Tuning a nanobody against a Glaciecola HIT domain protein

The target is a HIT domain-containing protein from Glaciecola: MKFELDQRLQNDSFFVYKLPLSQVRLINDRQFIWCVLIPEINNITEIIELNEAQQAALWQESAMLSRALQKGFYPDKLNVAAIGNIVSQLHVHHLCRFKVDIAWPAPVWGRQPMVGYEENKHGMLSEKISKLLKEQQSL

The starting binder is a nanobody of 116 residues: EVQLVESGGGLVQAGGSLRLFCAASGFTVEDYNMAWLRQAPGKRREWVALIIDEEVKMYADSVKDRFTISRDNAKNTVSLQMNSLKPEDTAIYFCARVLGKNRLLWGQGTQVTVSS

Predicted complex (target, then binder):
């Protein structure tokens, strides 16, 4: 049974790394260091639709991603949220917040248009996040 | 020995431009988040600009669209292009290396004075 990523998520993000349950993607908005964690299970829209083992795995992978972002970027805060009002496929936002970021102190959702990465310019950042996740997986 | 040395400050008329430079030694600027901060007379030191990646840069609202942070990895420098300068931009400008949460290493600063 092949996982089918929502087309809007695919179009608005770049693949970064695959963890045991979830894939990590970088949101195409260079105003932030913004990732989403996407459990690769079809037809799931809410965390509680996962079984207990899957919920535990999701939480561990969220912790891995959070530690990777903290180590790599030293944010003032991490924001972690499941929203899904537009794209219902379960995806958990993980983003670095800085006191100088354009939206501080407000949440980023619904505030300003995304500003995409220039063509092919997300690669170094994606590689850095990927390497940090690989290190977390080895702990 | 880790050092940051700022340069390029001076006196400029309102509406003018300046480019600040920060020469780093003892470390590679590409490996760290780098920042510019400033301190006006009688005010607290405030963030001006932050560079995390060549594509990910952040600016204080007061300087957005006027200032541009960049780094030159070959020369191991960070720069701040300042356009459309205003008297309120008058301050000592500091280059900083971000060491972690709430930890900075900065230089001695360079004075920028904007006259009307």
């Amino acid at each position: 049974m092949k996982f089918e990523l929502d087309q809007r998520l695919q179009n608005d993000s770049f693949f970064v790394y695959k963890l045991p349950l979830s894939q990590v993607r970088l949101i195409n908005d260079r105003q932030f260091i913004w990732c989403v964690l996407i459990p690769e299970i079809n037809n799931i829209t809410e965390i509680i639709e996962l079984n207990e083992a899957q919920q535990a795995a999701l939480w561990q992978e969220s912790a891995m991603l959070s530690r990777a972002l903290q180590k790599g970027f030293y944010p003032d805060k991490l924001n972690v949220a499941a929203i899904g009002n537009i794209v219902s496929q379960l995806h958990v936002h993980h983003l670095c917040r800085f006191k100088v970021d354009i939206a501080w102190p407000a949440p980023v959702w619904g505030r300003q248009p995304m500003v995409g990465y220039e063509e092919n310019k997300h690669g170094m950042l994606s590689e850095k996040i990927s390497k940090l996740l690989k290190e977390q997986q080895s702990l | 020995e880790v050092q940051l040395v700022e340069s390029g400050g001076g006196l400029v008329q309102a509406g003018g431009s300046l480019r600040l430079f920060c020469a780093a030694s003892g470390f590679t600027v590409e490996d760290y988040n780098m920042a510019w901060l400033r301190q006006a007379p009688g005010k607290r030191r405030e963030w001006v600009a932050l560079i995390i990646d060549e594509e990910v840069k952040m600016y204080a609202d007061s300087v957005k669209d006027r200032f541009t942070i960049s780094r030159d990895n070959a020369k191991n420098t960070v720069s701040l292009q300042m356009n459309s300068l205003k008297p309120e931009d008058t301050a000592i400008y500091f280059c900083a290396r971000v060491l972690g949460k709430n930890r900075l290493l900065w230089g001695q600063g360079t004075q920028v004075t904007v006259s009307s």

Residues are numbered sequentially along each chain, not by an antibody scheme. All structures and binding outcomes here are computed predictions, not measurements.

The site on the target combines a hydrophobic patch, including Ile33, Phe73, Phe98 and Val100, with charged neighbours. The nanobody covers the patch mostly with CDR2, using Leu50, Ile52, Val56 and Met58, helped by framework Trp47. Its Glu55 forms a salt bridge with target Arg30, and Asn33 in CDR1 hydrogen bonds to the backbone of target Phe73. Each mutant is built on, and compared with, the best design so far, called the template.

The first mutant combines Asn33 to Pro in CDR1 with Lys101 to Thr in CDR3, and it ranks better. Pro33 trades the hydrogen bond for packing against target Phe73 and Tyr74, while Thr101 settles against target Asp76, which the lysine only grazed. Binder Tyr32 and Leu99 also gain contact with Tyr74, though Glu55 lets go of target Glu118. Fuller coverage of the aromatic residues may explain the gain, but neither substitution can be credited alone. Both enter the template.

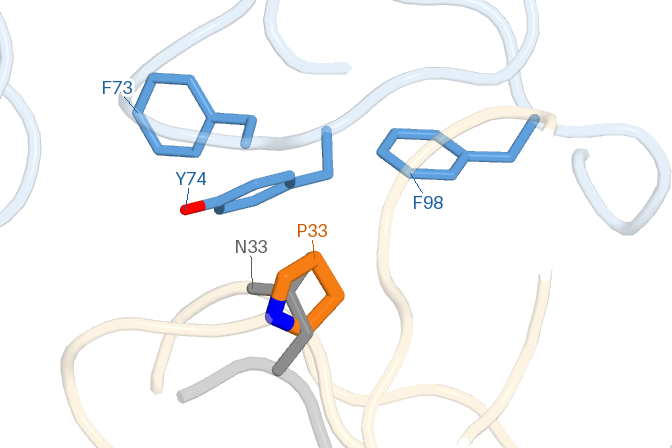
Asn33 to Pro, with the old side chain in gray, the new one in orange, and target Phe73, Tyr74 and Phe98 in blue. In every panel, a dashed line is a polar contact in that particular model; some don't hold up in repeat predictions, and the text doesn't count them.

Leu50 to Asn, in CDR2, is predicted to be strongly deleterious and is dropped. Leucine lies against target Phe98 and Val100, whereas asparagine reaches only Val100. Binder Glu55 and Val56 also lose their contacts with target Arg30. A polar amide is probably a poor replacement for a hydrocarbon side chain on this greasy surface.

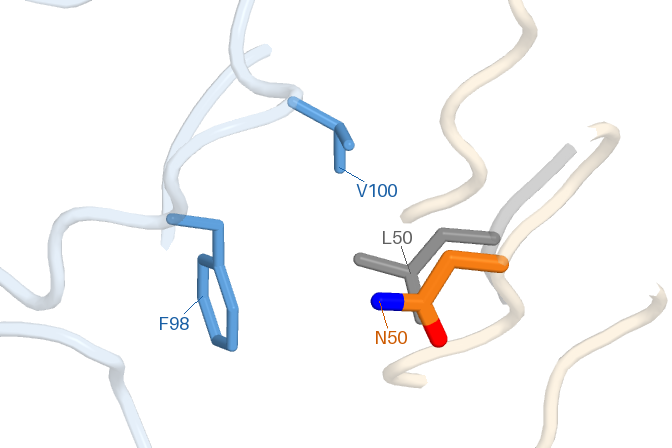
Leu50 to Asn, beside target Phe98 and Val100.

Pairing Tyr32 to Ser in CDR1 with Asp53 to Thr in CDR2 gives a mutant that ranks far worse, so the template stands. The small serine loses the tyrosine's contact with target Tyr74. Thr53 only brushes target Phe73 and Leu125, where aspartate rested against Leu125. The Glu55 salt bridge also goes, and binder Val56 parts from target Arg30 and Tyr117. Either substitution, or both, could be responsible.

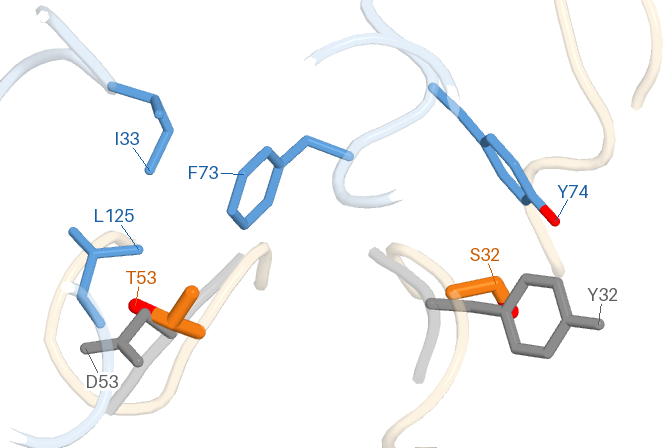
Tyr32 to Ser and Asp53 to Thr, with target Ile33, Phe73, Tyr74 and Leu125.

Val98 to Pro, in the binder's CDR3, ranks better and becomes the template. Both residues merely skim target Tyr74, and the changes appear elsewhere. The backbone of binder Asp31 gains a hydrogen bond to target Lys128, and Glu55 recovers its bond to the backbone of target Glu118. Meanwhile, binder Leu99 and Thr101 loosen from target Tyr74 and Asp76, respectively. Proline restricts the backbone, so it may help by shaping the loop and adjusting how the nanobody sits.

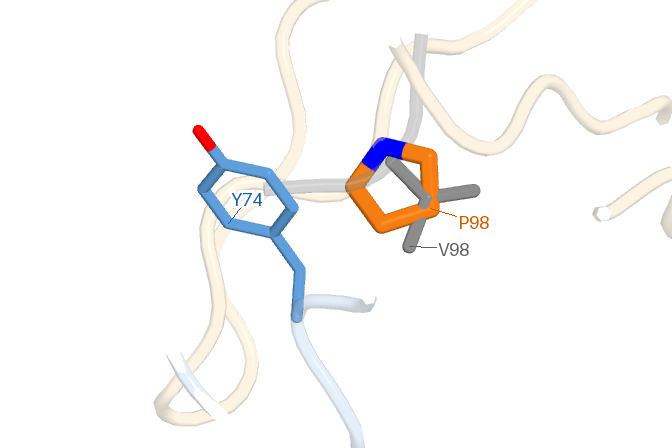
Val98 to Pro, near target Tyr74.

With Tyr32 to Glu in CDR1, the design ranks worse, and tyrosine stays. Its ring lies against target Tyr74, which glutamate hardly reaches. A flexible, charged side chain probably offers that aromatic neighbour less useful surface than another ring does.

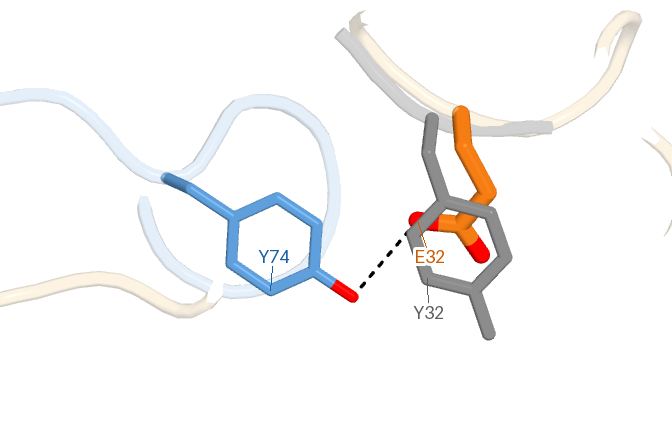
Tyr32 to Glu, next to target Tyr74.

Tyr59 to Lys, in CDR2, is predicted to be neutral and is not carried forward. Either side chain makes only glancing contact with target Val100. A position this peripheral can apparently exchange a ring for a positive charge with little consequence.

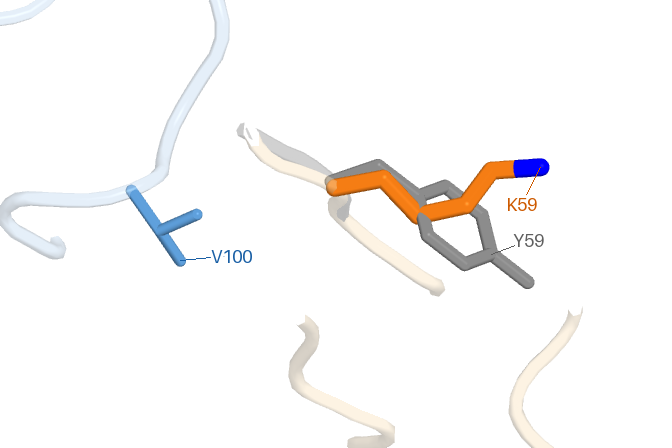
Tyr59 to Lys, with target Val100.

Changing the binder's Leu50 to Phe ranks far worse, and leucine is retained. Phenylalanine still meets target Phe98 and Val100, but the hydrogen bond from binder Asp31 to target Lys128 disappears. The larger ring may nudge the nanobody out of position. Taken with the asparagine result, this suggests that position 50 depends on size and shape as well as hydrophobicity.

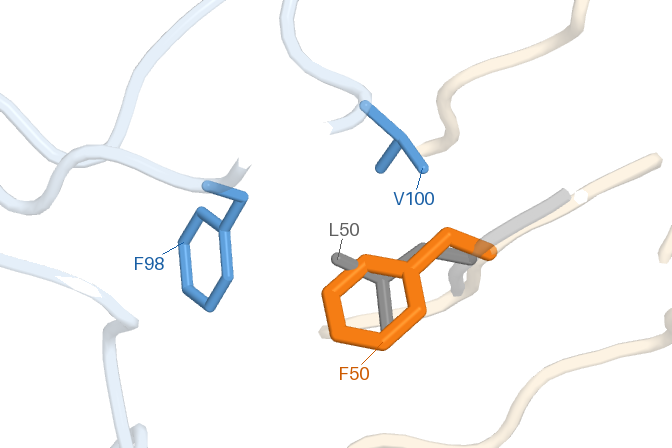
Leu50 to Phe, alongside target Phe98 and Val100.

A double substitution in CDR2, Glu55 to Phe with Val56 to Trp, is predicted to be highly deleterious, and neither is kept. In the template, Glu55 pairs with target Arg30, bonds to the Glu118 backbone and lies along Tyr117, Glu118 and Lys121. Val56 nestles among target Arg30, Ile33 and Tyr117. The mutant cannot be placed reliably on the target, so its contacts are unknown. Removing the charge while adding two bulky rings plausibly spoils a close fit.

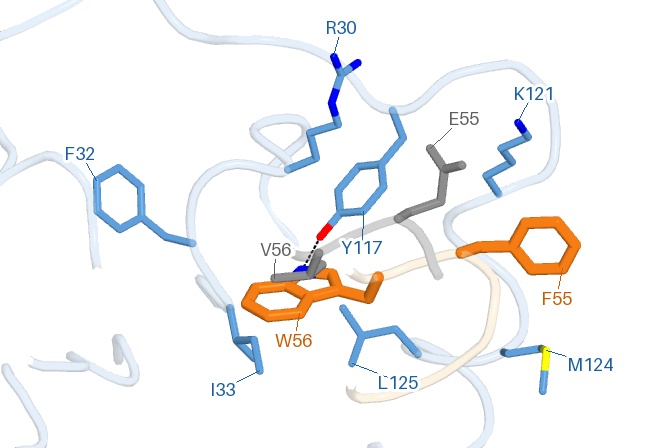
Glu55 to Phe and Val56 to Trp, with target residues including Arg30, Ile33, Tyr117 and Lys121.

Tyr32 to Trp, in CDR1, ranks far worse and leaves the template unchanged. Tryptophan keeps the contact with target Tyr74, yet binder Asp31 and Glu55 lose their hydrogen bonds to target Lys128 and Glu118. Being aromatic is evidently not enough here, and accommodating the bigger ring may shift the rest of the interface.

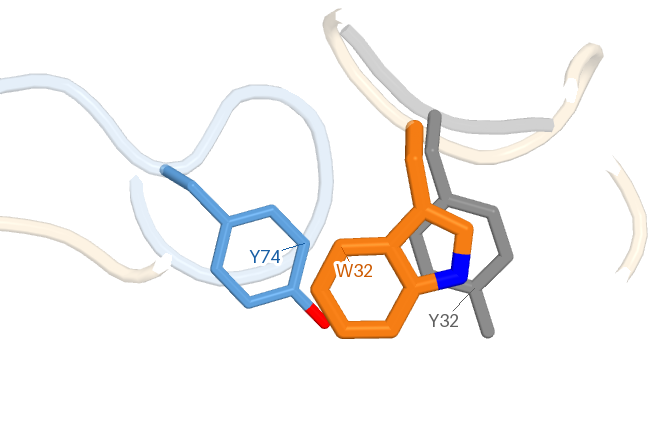
Tyr32 to Trp, beside target Tyr74.

In CDR3, Leu99 to Asp is predicted to be deleterious and is set aside. Leucine touches target Tyr74 only lightly in this template, and aspartate makes no lasting contact with the target. Even that light hydrophobic touch may be useful, or the new charge may unsettle the loop.

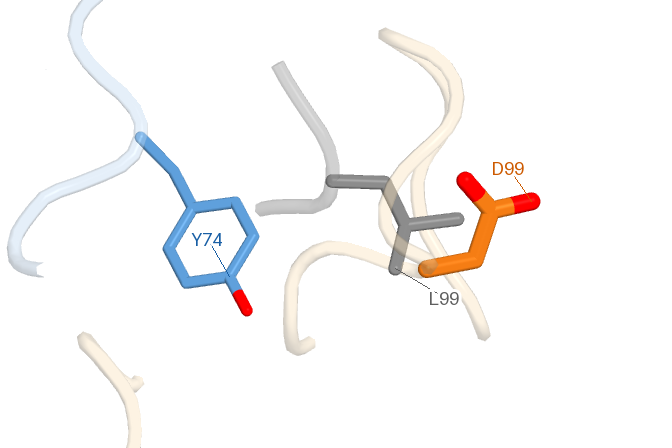
Leu99 to Asp, near target Tyr74.

At the same binder position, Leu99 to Tyr also ranks worse, so leucine remains. Tyrosine gives up the light touch on target Tyr74 without finding another steady partner, and binder Asp31 loses its bond to target Lys128. Since a small acid and a large aromatic both fall short, leucine's aliphatic shape may be what suits the loop.

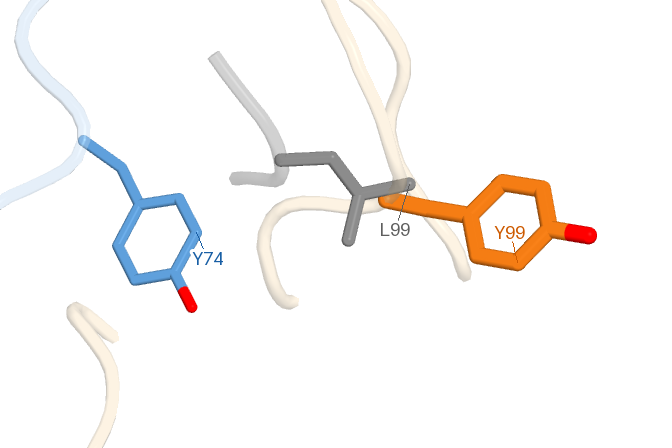
Leu99 to Tyr, shown with target Tyr74.

The CDR2 mutant Val56 to Phe ranks far worse and is discarded. The ring keeps valine's contacts with target Arg30 and Ile33 and reaches Gln31 and Phe32, but leaves Tyr117. Next door, binder Glu55 loses both its salt bridge and its own contact with Tyr117. The ring seems to reach new surface at the cost of displacing a well-placed neighbour.

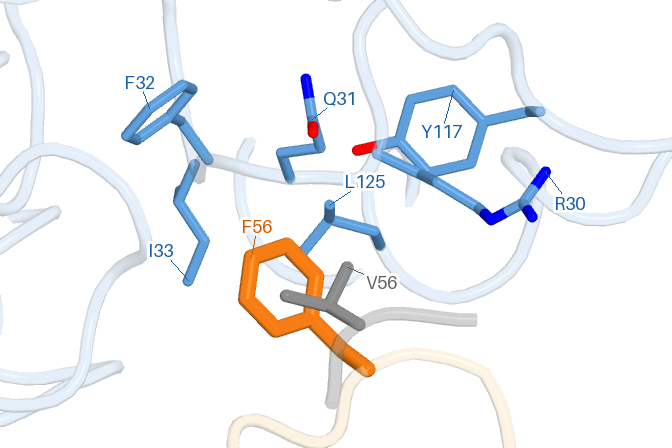
Val56 to Phe, among target Arg30, Gln31, Phe32, Ile33 and Tyr117.

Asp53 to Val, also in CDR2, is predicted to be deleterious, and aspartate is kept. Valine sits more snugly against target Leu125, which aspartate only grazes in this template. However, binder Glu55 loses its salt bridge to target Arg30 and its hydrogen bond to the Glu118 backbone. The added hydrophobic contact apparently does not repay those polar losses.

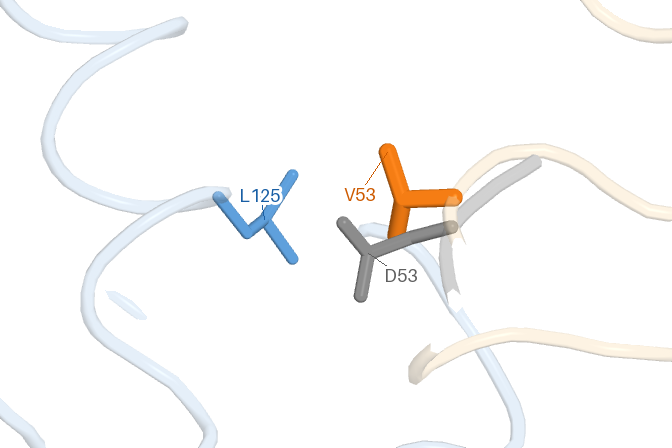
Asp53 to Val, next to target Leu125.

When the binder's Pro33 changes to Ile, the design ranks far worse, so proline stays. Proline rests against target Phe73 and Tyr74, while the isoleucine mutant has no dependable modelled position on the target. Both side chains are nonpolar, which suggests that proline's compact ring or its constraint on the CDR1 backbone matters.

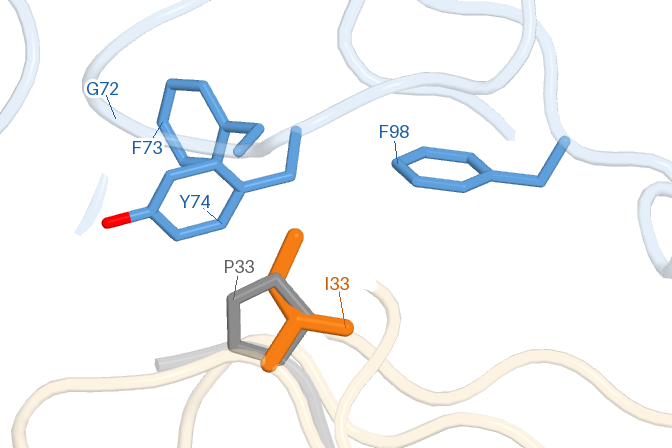
Pro33 to Ile, with target Gly72, Phe73, Tyr74 and Phe98.

Leu104 to Phe, in CDR3, is predicted to be beneficial and joins the template. Neither residue makes a persistent contact with the target, so the contacts do not explain the gain. An effect on the nanobody's own loop packing is possible, but that is conjecture.

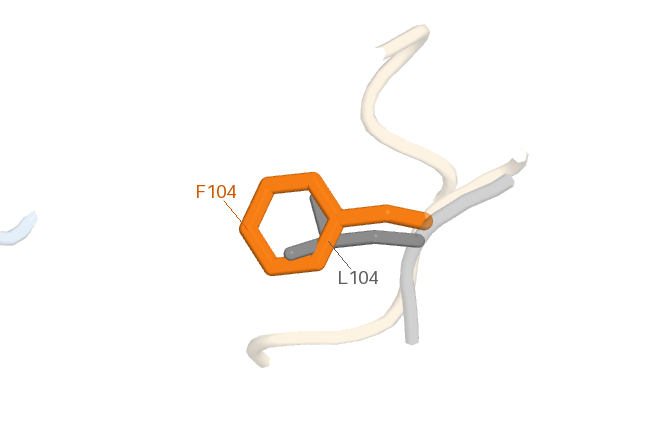
Leu104 to Phe, with no target residue close enough to be drawn.

The best design overall carries Asn33 to Pro, Val98 to Pro, Lys101 to Thr and Leu104 to Phe. It ranks far better than the starting nanobody, and its interface is predicted with confidence.

Its sequence is: EVQLVESGGGLVQAGGSLRLFCAASGFTVEDYPMAWLRQAPGKRREWVALIIDEEVKMYADSVKDRFTISRDNAKNTVSLQMNSLKPEDTAIYFCARPLGTNRFLWGQGTQVTVSS

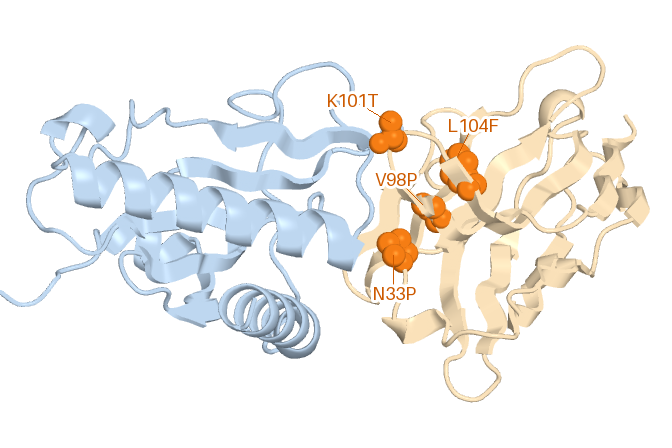
The final complex, with the target in pale blue, the binder in pale orange and the side chains that differ from the start as orange spheres.

For this target, the predictions favor a closely fitted hydrophobic centre. Binder Trp47, Leu50 and Met58 cover the region around target Phe98 and Val100, Ile52 meets target Ile33, Phe73 and Phe98, and Val56 fits among target Arg30, Ile33 and Tyr117. Of these binder positions, only 50 and 56 are varied, and both do best with their modest aliphatic side chains. Around target Phe73 and Tyr74, the preferred pair is tyrosine at binder position 32 and proline at 33.

Around that centre, the predictions favor glutamate at binder position 55, paired with target Arg30 and bonded to the Glu118 backbone, with aspartate retained at 53. The backbones of binder Asp31 and Asn102 add hydrogen bonds to target Lys128 and Asp76. In CDR3, Pro98, Leu99 and Phe104 are preferred despite little or no direct contact. The things to avoid are bigger rings at binder positions 32, 50 and 56, small polar or acidic replacements at 32, 50 and 99, and extra hydrophobic contact that comes at the expense of the Glu55 salt bridge.